# Designing a minibinder for a Streptomyces LuxR-family regulator

The target is a two-component, LuxR-family transcriptional regulator from Streptomyces.

Target sequence: MSLAQPTETRPPTWREELTHDLADATEKTRAAWLSQRNVVATYLRAVMPHLEAAFHRGRRGHLRDLGMLPPSLTHPLTGREKQVIVRVARGMSNAKTGVDLFLSEDTIKTHLRRIYKKTGTHDRAHAVALLLIRGDITAADVLEPLDDDR

Starting binder: SDPIKERLMAEYDEIRRDFKIFLDKDERWKKSTDPEERERLDREVNELSDKLLRNGLLLHEKVIEWMKS

The predicted pose of the binder on its target:
């Protein structure tokens, strides 16, 4: 026999809970897609002139002069920084990235600032685009499901 | 003639066309007030986004290998 304790508000019905969950998931999915669009556009705008230059000059062009080889970073990305930037590249918020990595949102912001310094960029879309061009992260890192080792 | 170069340029032309469509649909999404149109454009733009990233990175690698050959 249970003793019913009066609540100050009634609990939501299963329909109310489902409607909220669907709305919340849709909002998070939309934010992720908008972030991904910005990454892809930034990447293509950065890469397409280099591809055009390569076709114009042919195989005798120097790969580095055409931007086809990455410049050296002063400091390579750490494993943690790669875990952060891959999730950011997928459009995850700093808060969601923190949940996935068991780090606070402020710690994620600190990692991103370090990544920006290392890449010479000022926002997440440009950092991701540069790292894709350099080969530090791959299309799989952006588009495919993560495993725990990434 | 360089048949590898010609194939890579054709792949680039496809990416360029898809990118123009992507940008156009994204612009239309920004201007649309019709919820059904916005949802359809979201899906189409996101599909193009995935295709463009995969094809762009793959072509980038192929051009590097072609230049090394």
């Amino acid at each position: 026999m249970s003793l019913a304790q009066p609540t100050e508000t009634r609990p939501p019905t299963w329909r109310e809970e489902l409607t909220h969950d669907l709305a919340d998931a849709t909002e998070k999915t939309r934010a992720a897609w908008l972030s991904q669009r910005n990454v892809v556009a930034t990447y293509l705008r950065a890469v397409m002139p280099h591809l055009e230059a390569a076709f114009h000059r042919g195989r005798r062009g120097h790969l580095r002069d055409l931007g086809m080889l990455p410049p050296s970073l002063t400091h390579p990305l750490t494993g943690r920084e790669k875990q952060v930037i891959v999730r950011v590249a997928r459009g995850m918020s700093n808060a969601k990235t923190g949940v996935d990595l068991f780090l606070s949102e402020d710690t994620i912001k600190t990692h991103l600032r370090r990544i920006y310094k290392k890449t010479g960029t000022h926002d997440r879309a440009h950092a991701v685009a540069l790292l894709l061009i350099r080969g530090d992260i791959t299309a799989a890192d952006v588009l495919e499901p993560l495993d725990d080792d990434r | 003639s360089d048949p590898i170069k010609e194939r890579l340029m054709a792949e680039y032309d496809e990416i360029r066309r898809d990118f123009k469509i992507f940008l156009d649909k994204d612009e239309r999404w920004k201007k649309s007030t019709d919820p059904e149109e916005r949802e359809r454009l979201d899906r189409e733009v996101n599909e193009l986004s995935d295709k463009l990233l995969r094809n762009g990175l793959l072509l980038h690698e192929k051009v590097i290998e072609w230049m090394k050959s």

All structures and binding outcomes here come from computation, not from measurement.

## The binder's opening loop and first helix

Problem: What happens when binder Met9, in the first helix, changes to Thr?

Solution: Predicted affinity decreases sharply. Met9 lies against target Phe55, which short, polar threonine may be unable to cover. The variant cannot be placed reliably, so its contacts are unknown. The starting design remains the current lead.

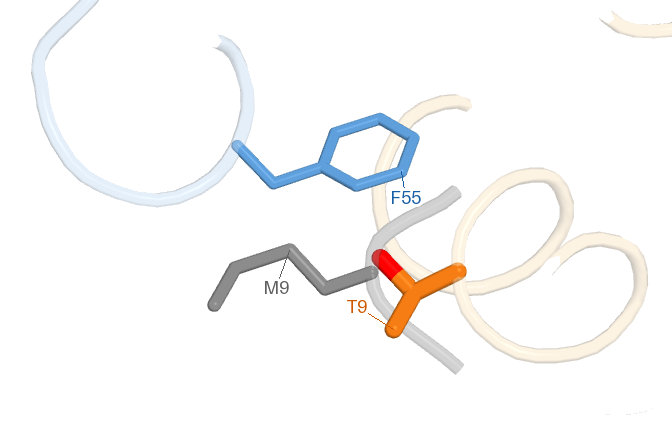
Met9 to Thr beside target Phe55, with the old side chain gray, the new one orange and target residues blue. Throughout, dashed lines are the polar contacts of just the one model drawn; some don't hold up in repeat predictions, and the text doesn't count them.

Problem: How does binder Asp2 to Tyr, in the opening loop, fare?

Solution: It comes out far behind in the prediction, with no dependable binding position. Asp2 forms a salt bridge with target Arg59. Uncharged tyrosine cannot, which may explain the loss.

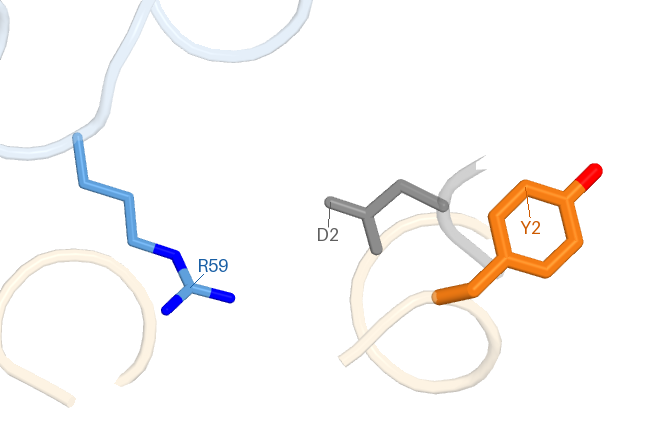
Asp2 to Tyr near target Arg59.

Problem: What does binder Phe22 to Leu do in the first helix?

Solution: The modelled interface deteriorates greatly, and the binder's placement becomes uncertain. Phe22 rests on target Arg37. An aromatic face suits arginine's flat, charged end, and leucine may be a poor substitute.

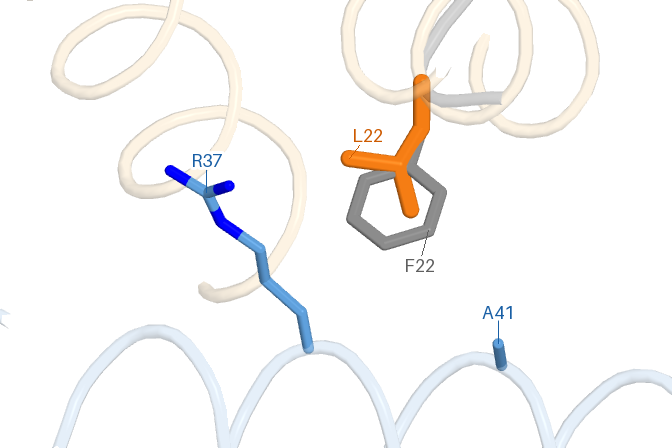
Phe22 to Leu, overlaid on the earlier design's pose, with target Arg37 and Ala41.

Problem: What about binder Met9 to Phe?

Solution: Predicted affinity again decreases steeply, without a trustworthy arrangement to inspect. Since both a small polar residue and a large hydrophobic one fall behind, the space beside target Phe55 may need methionine's slender, flexible shape.

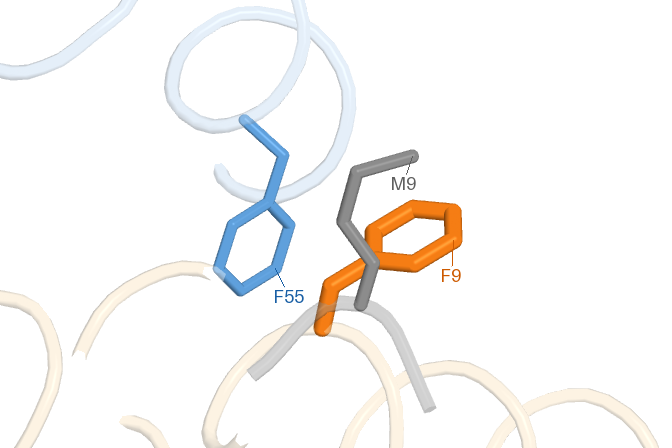
Met9 to Phe beside target Phe55.

## The binder's second helix

Problem: What follows from binder Leu52 to Phe?

Solution: This swap comes out far behind in the prediction. Leu52 makes a hydrophobic contact with target Leu44. A rigid ring may crowd that spot, though the variant's position is too uncertain to tell.

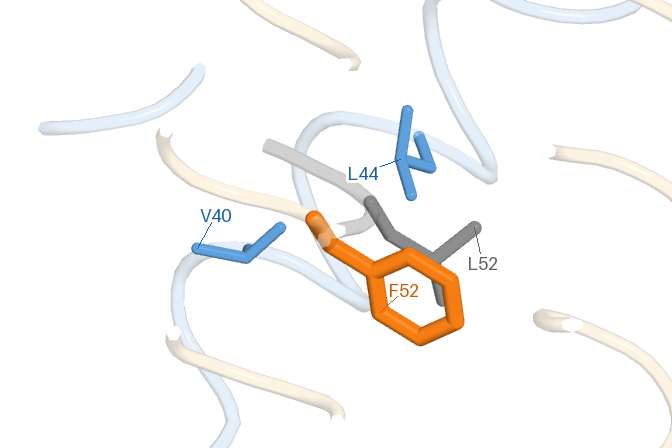
Leu52 to Phe with target Val40 and Leu44.

Problem: How does binder Met67 to Asn, near the helix's end, perform?

Solution: The modelled interface deteriorates. Methionine nestles among target Ala54, Gly61, Leu63 and Leu66. Asparagine instead leans on target Arg59 and hydrogen-bonds to the backbone of target Arg59, Arg60 and Gly61. These polar links apparently do not repay the lost hydrophobic contact.

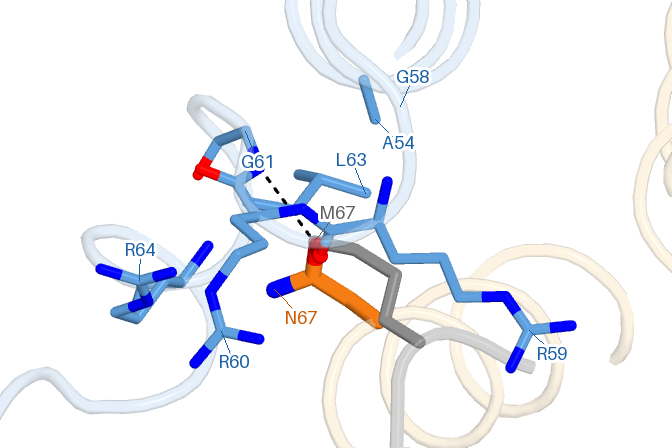
Met67 to Asn among target Ala54, Leu63 and the Gly58 to Gly61 stretch.

Problem: What is the effect of binder Asn46 to Glu?

Solution: Predicted affinity decreases by a wide margin. Asn46 touches target Trp33 and hydrogen-bonds to target Arg37. Glutamate bonds to Trp33 instead, and binder Asp42 and Arg54 lose their salt bridges to target Arg30 and Glu144. The longer, charged side chain may disturb the fit around Arg37.

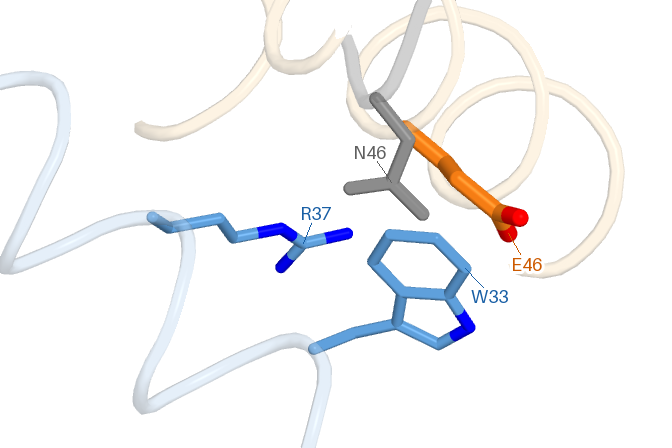
Asn46 to Glu with target Trp33 and Arg37.

Problem: Where does binder His60 to Arg leave the design?

Solution: It comes out ahead in the prediction and becomes the current lead. Arginine keeps histidine's contacts with target Val47, Met68 and Ile133, and adds a hydrogen bond to the Ile133 backbone. Its long stem probably suits the hydrophobic surface while its tip reaches a polar partner. Nearby, binder Leu57 gains target Val142 and Leu143, while binder Leu53 leaves target Tyr43 and Leu143.

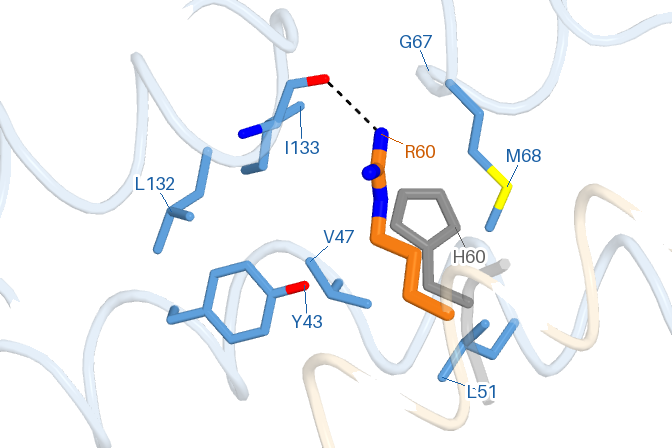
His60 to Arg with target residues including Val47, Met68 and Ile133.

Problem: With Arg60 in place, what does binder Leu53 to Trp do?

Solution: The modelled interface improves, and this swap is carried forward too. In the preceding lead, Leu53 meets only target Val40. Tryptophan also reaches target Val39, Tyr43, Ala89, Val128, Leu132 and Val142, and hydrogen-bonds to the Ala89 backbone. It appears to fill a hydrophobic pocket that leucine leaves largely empty.

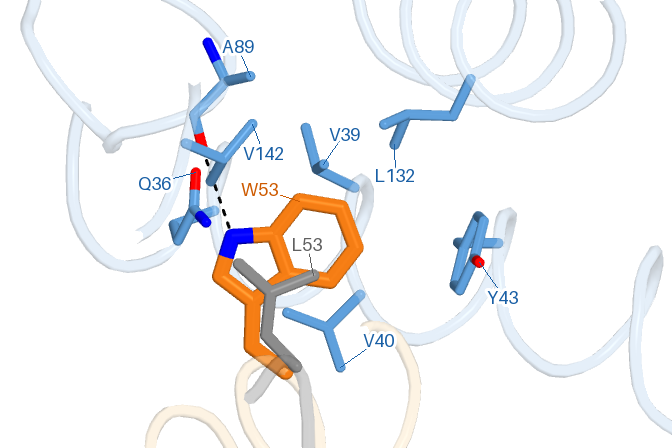
Leu53 to Trp among target residues including Val40, Tyr43, Ala89 and Leu132.

Problem: How does binder Arg60 to Ala compare with the current lead, which carries Arg60 and Trp53?

Solution: Predicted affinity decreases greatly. Arginine lies along target Val47 and Ile133 and bonds to the latter's backbone, whereas alanine only grazes target Tyr43, Val47 and Leu51. Losing both reach and hydrogen bonding is the likely cost.

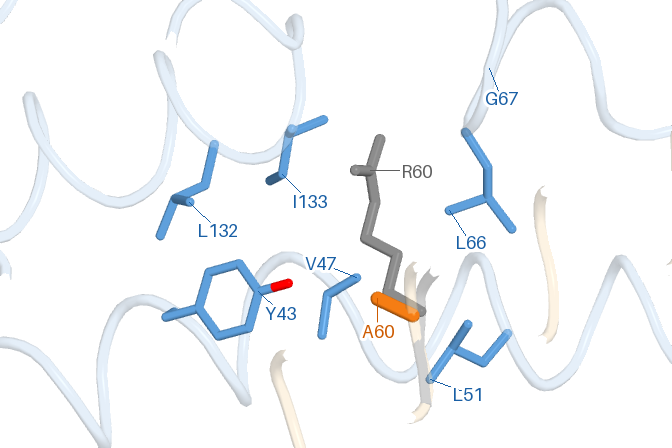
Arg60 to Ala with target residues including Tyr43, Val47, Leu51 and Ile133.

Problem: What comes of binder Val45 to Ile?

Solution: The prediction is about level, so the current lead keeps valine. Both residues sit against target Arg37. Binder Asp26 loses its salt bridge to Arg37, while binder Trp29 and Asp42 pick up target Arg30 and Trp33, respectively. These shifts may offset each other.

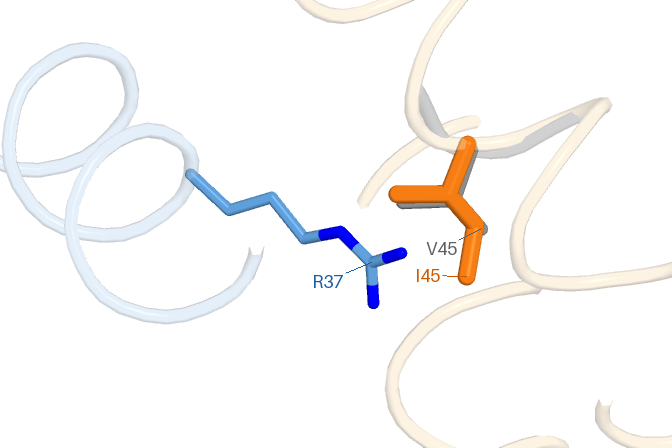
Val45 to Ile beside target Arg37.

Problem: What about binder Arg60 to Asn?

Solution: The swap comes out behind in the prediction. Asparagine still touches target Val47 but gives up Ile133, and binder Ile64 and Met67 lose some contacts too. Taken with histidine and alanine, this suggests that position 60 rewards reaching Ile133, especially with a hydrogen bond.

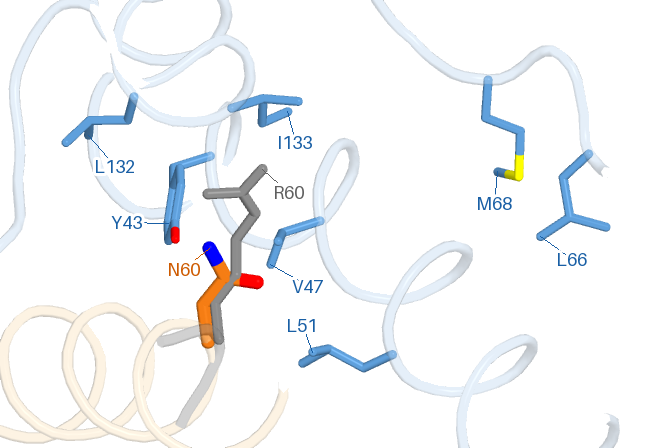
Arg60 to Asn with target residues including Val47, Met68 and Ile133.

Problem: What happens with binder Glu61 to Ile?

Solution: The modelled interface deteriorates severely. Both side chains touch target Ala139, and no contact is lost elsewhere, so the contacts do not explain this result.

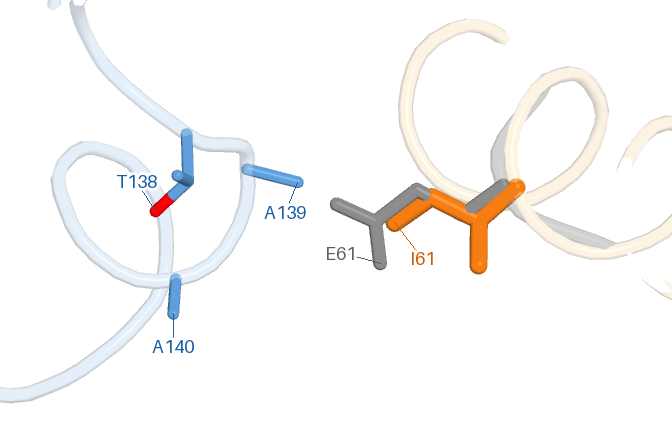
Glu61 to Ile near target Thr138, Ala139 and Ala140.

Problem: How does binder Trp66 to Thr fare?

Solution: Predicted affinity decreases sharply. Tryptophan covers target Phe55, Gly58 and Arg59, while threonine finds no lasting partner. The binder shifts, its Asp2 loses the salt bridge to target Arg59, and its Met67 leaves target Ala54 and Gly61. The large ring seems to anchor this end of the interface.

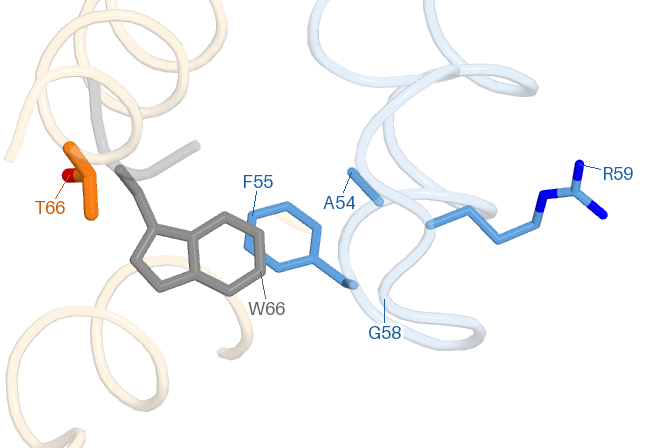
Trp66 to Thr with target Ala54, Phe55, Gly58 and Arg59.

## Around target Arg37 and Arg45

Problem: What does binder Phe22 to Ile do?

Solution: It comes out far behind in the prediction. Isoleucine does not maintain phenylalanine's contact with target Arg37. Binder Asn46 also loses its hydrogen bond to Arg37, and binder Trp29 parts from target Leu34. Together with the leucine step, this suggests that the ring matters more than hydrophobicity alone.

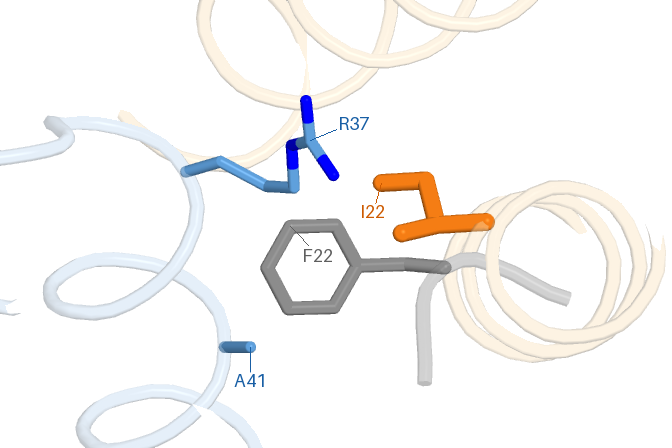
Phe22 to Ile with target Arg37 and Ala41.

Problem: What follows from binder Asp42 to Trp, in the second helix?

Solution: Predicted affinity holds roughly steady, and the swap is not kept. Aspartate forms salt bridges with target Arg30 and Arg37. Tryptophan instead spreads over both arginines and target Trp33 and Leu34, apparently trading charge pairing for surface contact of similar value.

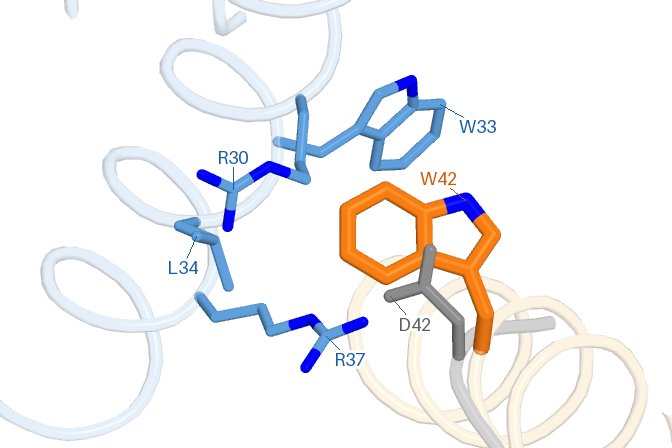
Asp42 to Trp among target Arg30, Trp33, Leu34 and Arg37.

Problem: How does binder Leu23 to Lys, in the first helix, perform?

Solution: The modelled interface is about as good as before, and the current lead stands. Leucine only brushes target Arg45, and lysine makes no persistent contact. This position probably contributes little.

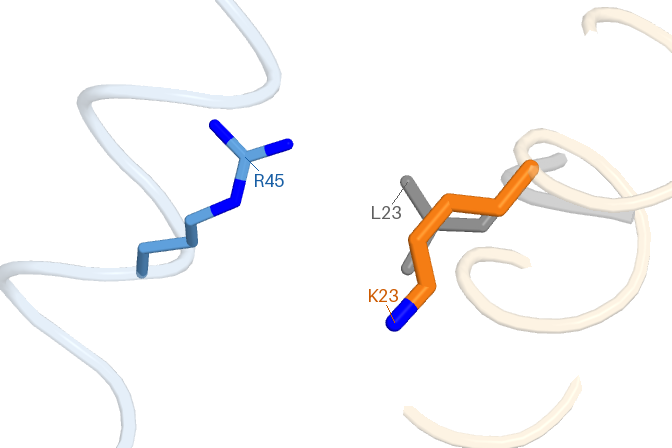
Leu23 to Lys near target Arg45.

## What this target wants

The best design carries His60 to Arg and Leu53 to Trp. It comes out far ahead of the start in the prediction, with a confidently modelled interface.

Final binder: SDPIKERLMAEYDEIRRDFKIFLDKDERWKKSTDPEERERLDREVNELSDKLWRNGLLLREKVIEWMKS

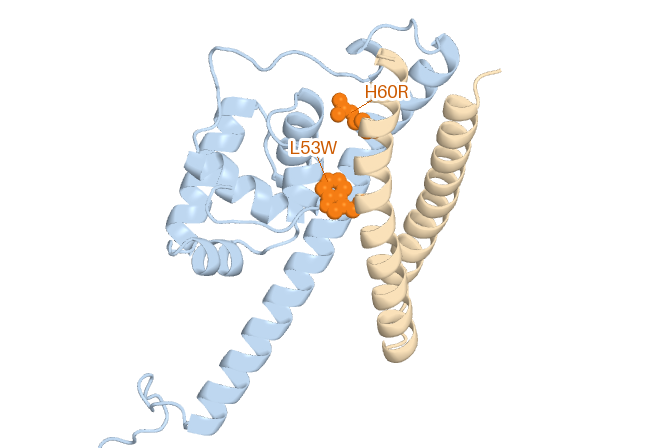
The final complex, with the target pale blue, the binder pale orange and the changed side chains as orange spheres.

The predictions favor two side chains that combine hydrophobic contact with a hydrogen bond to the target's backbone: binder Trp53 in the pocket by target Tyr43 and Ala89, and binder Arg60 reaching target Ile133.

Around target Phe55 and the following loop, they favor flexible methionines at binder positions 9 and 67, a large ring at 66 and an acid at 2. Beside target Arg37, they favor binder Phe22 and Asn46. Binder Leu52 and Glu61 are also best retained, the latter for unclear reasons. Binder Tyr12 and Phe19 make broad contacts but are untested, while positions 23, 42 and 45 tolerate the swaps tried.

The predictions argue against short side chains at binder positions 60 and 66, phenylalanine at 9 or 52, aliphatic replacements at 22, and giving up the hydrophobic contact at 67 for hydrogen bonds.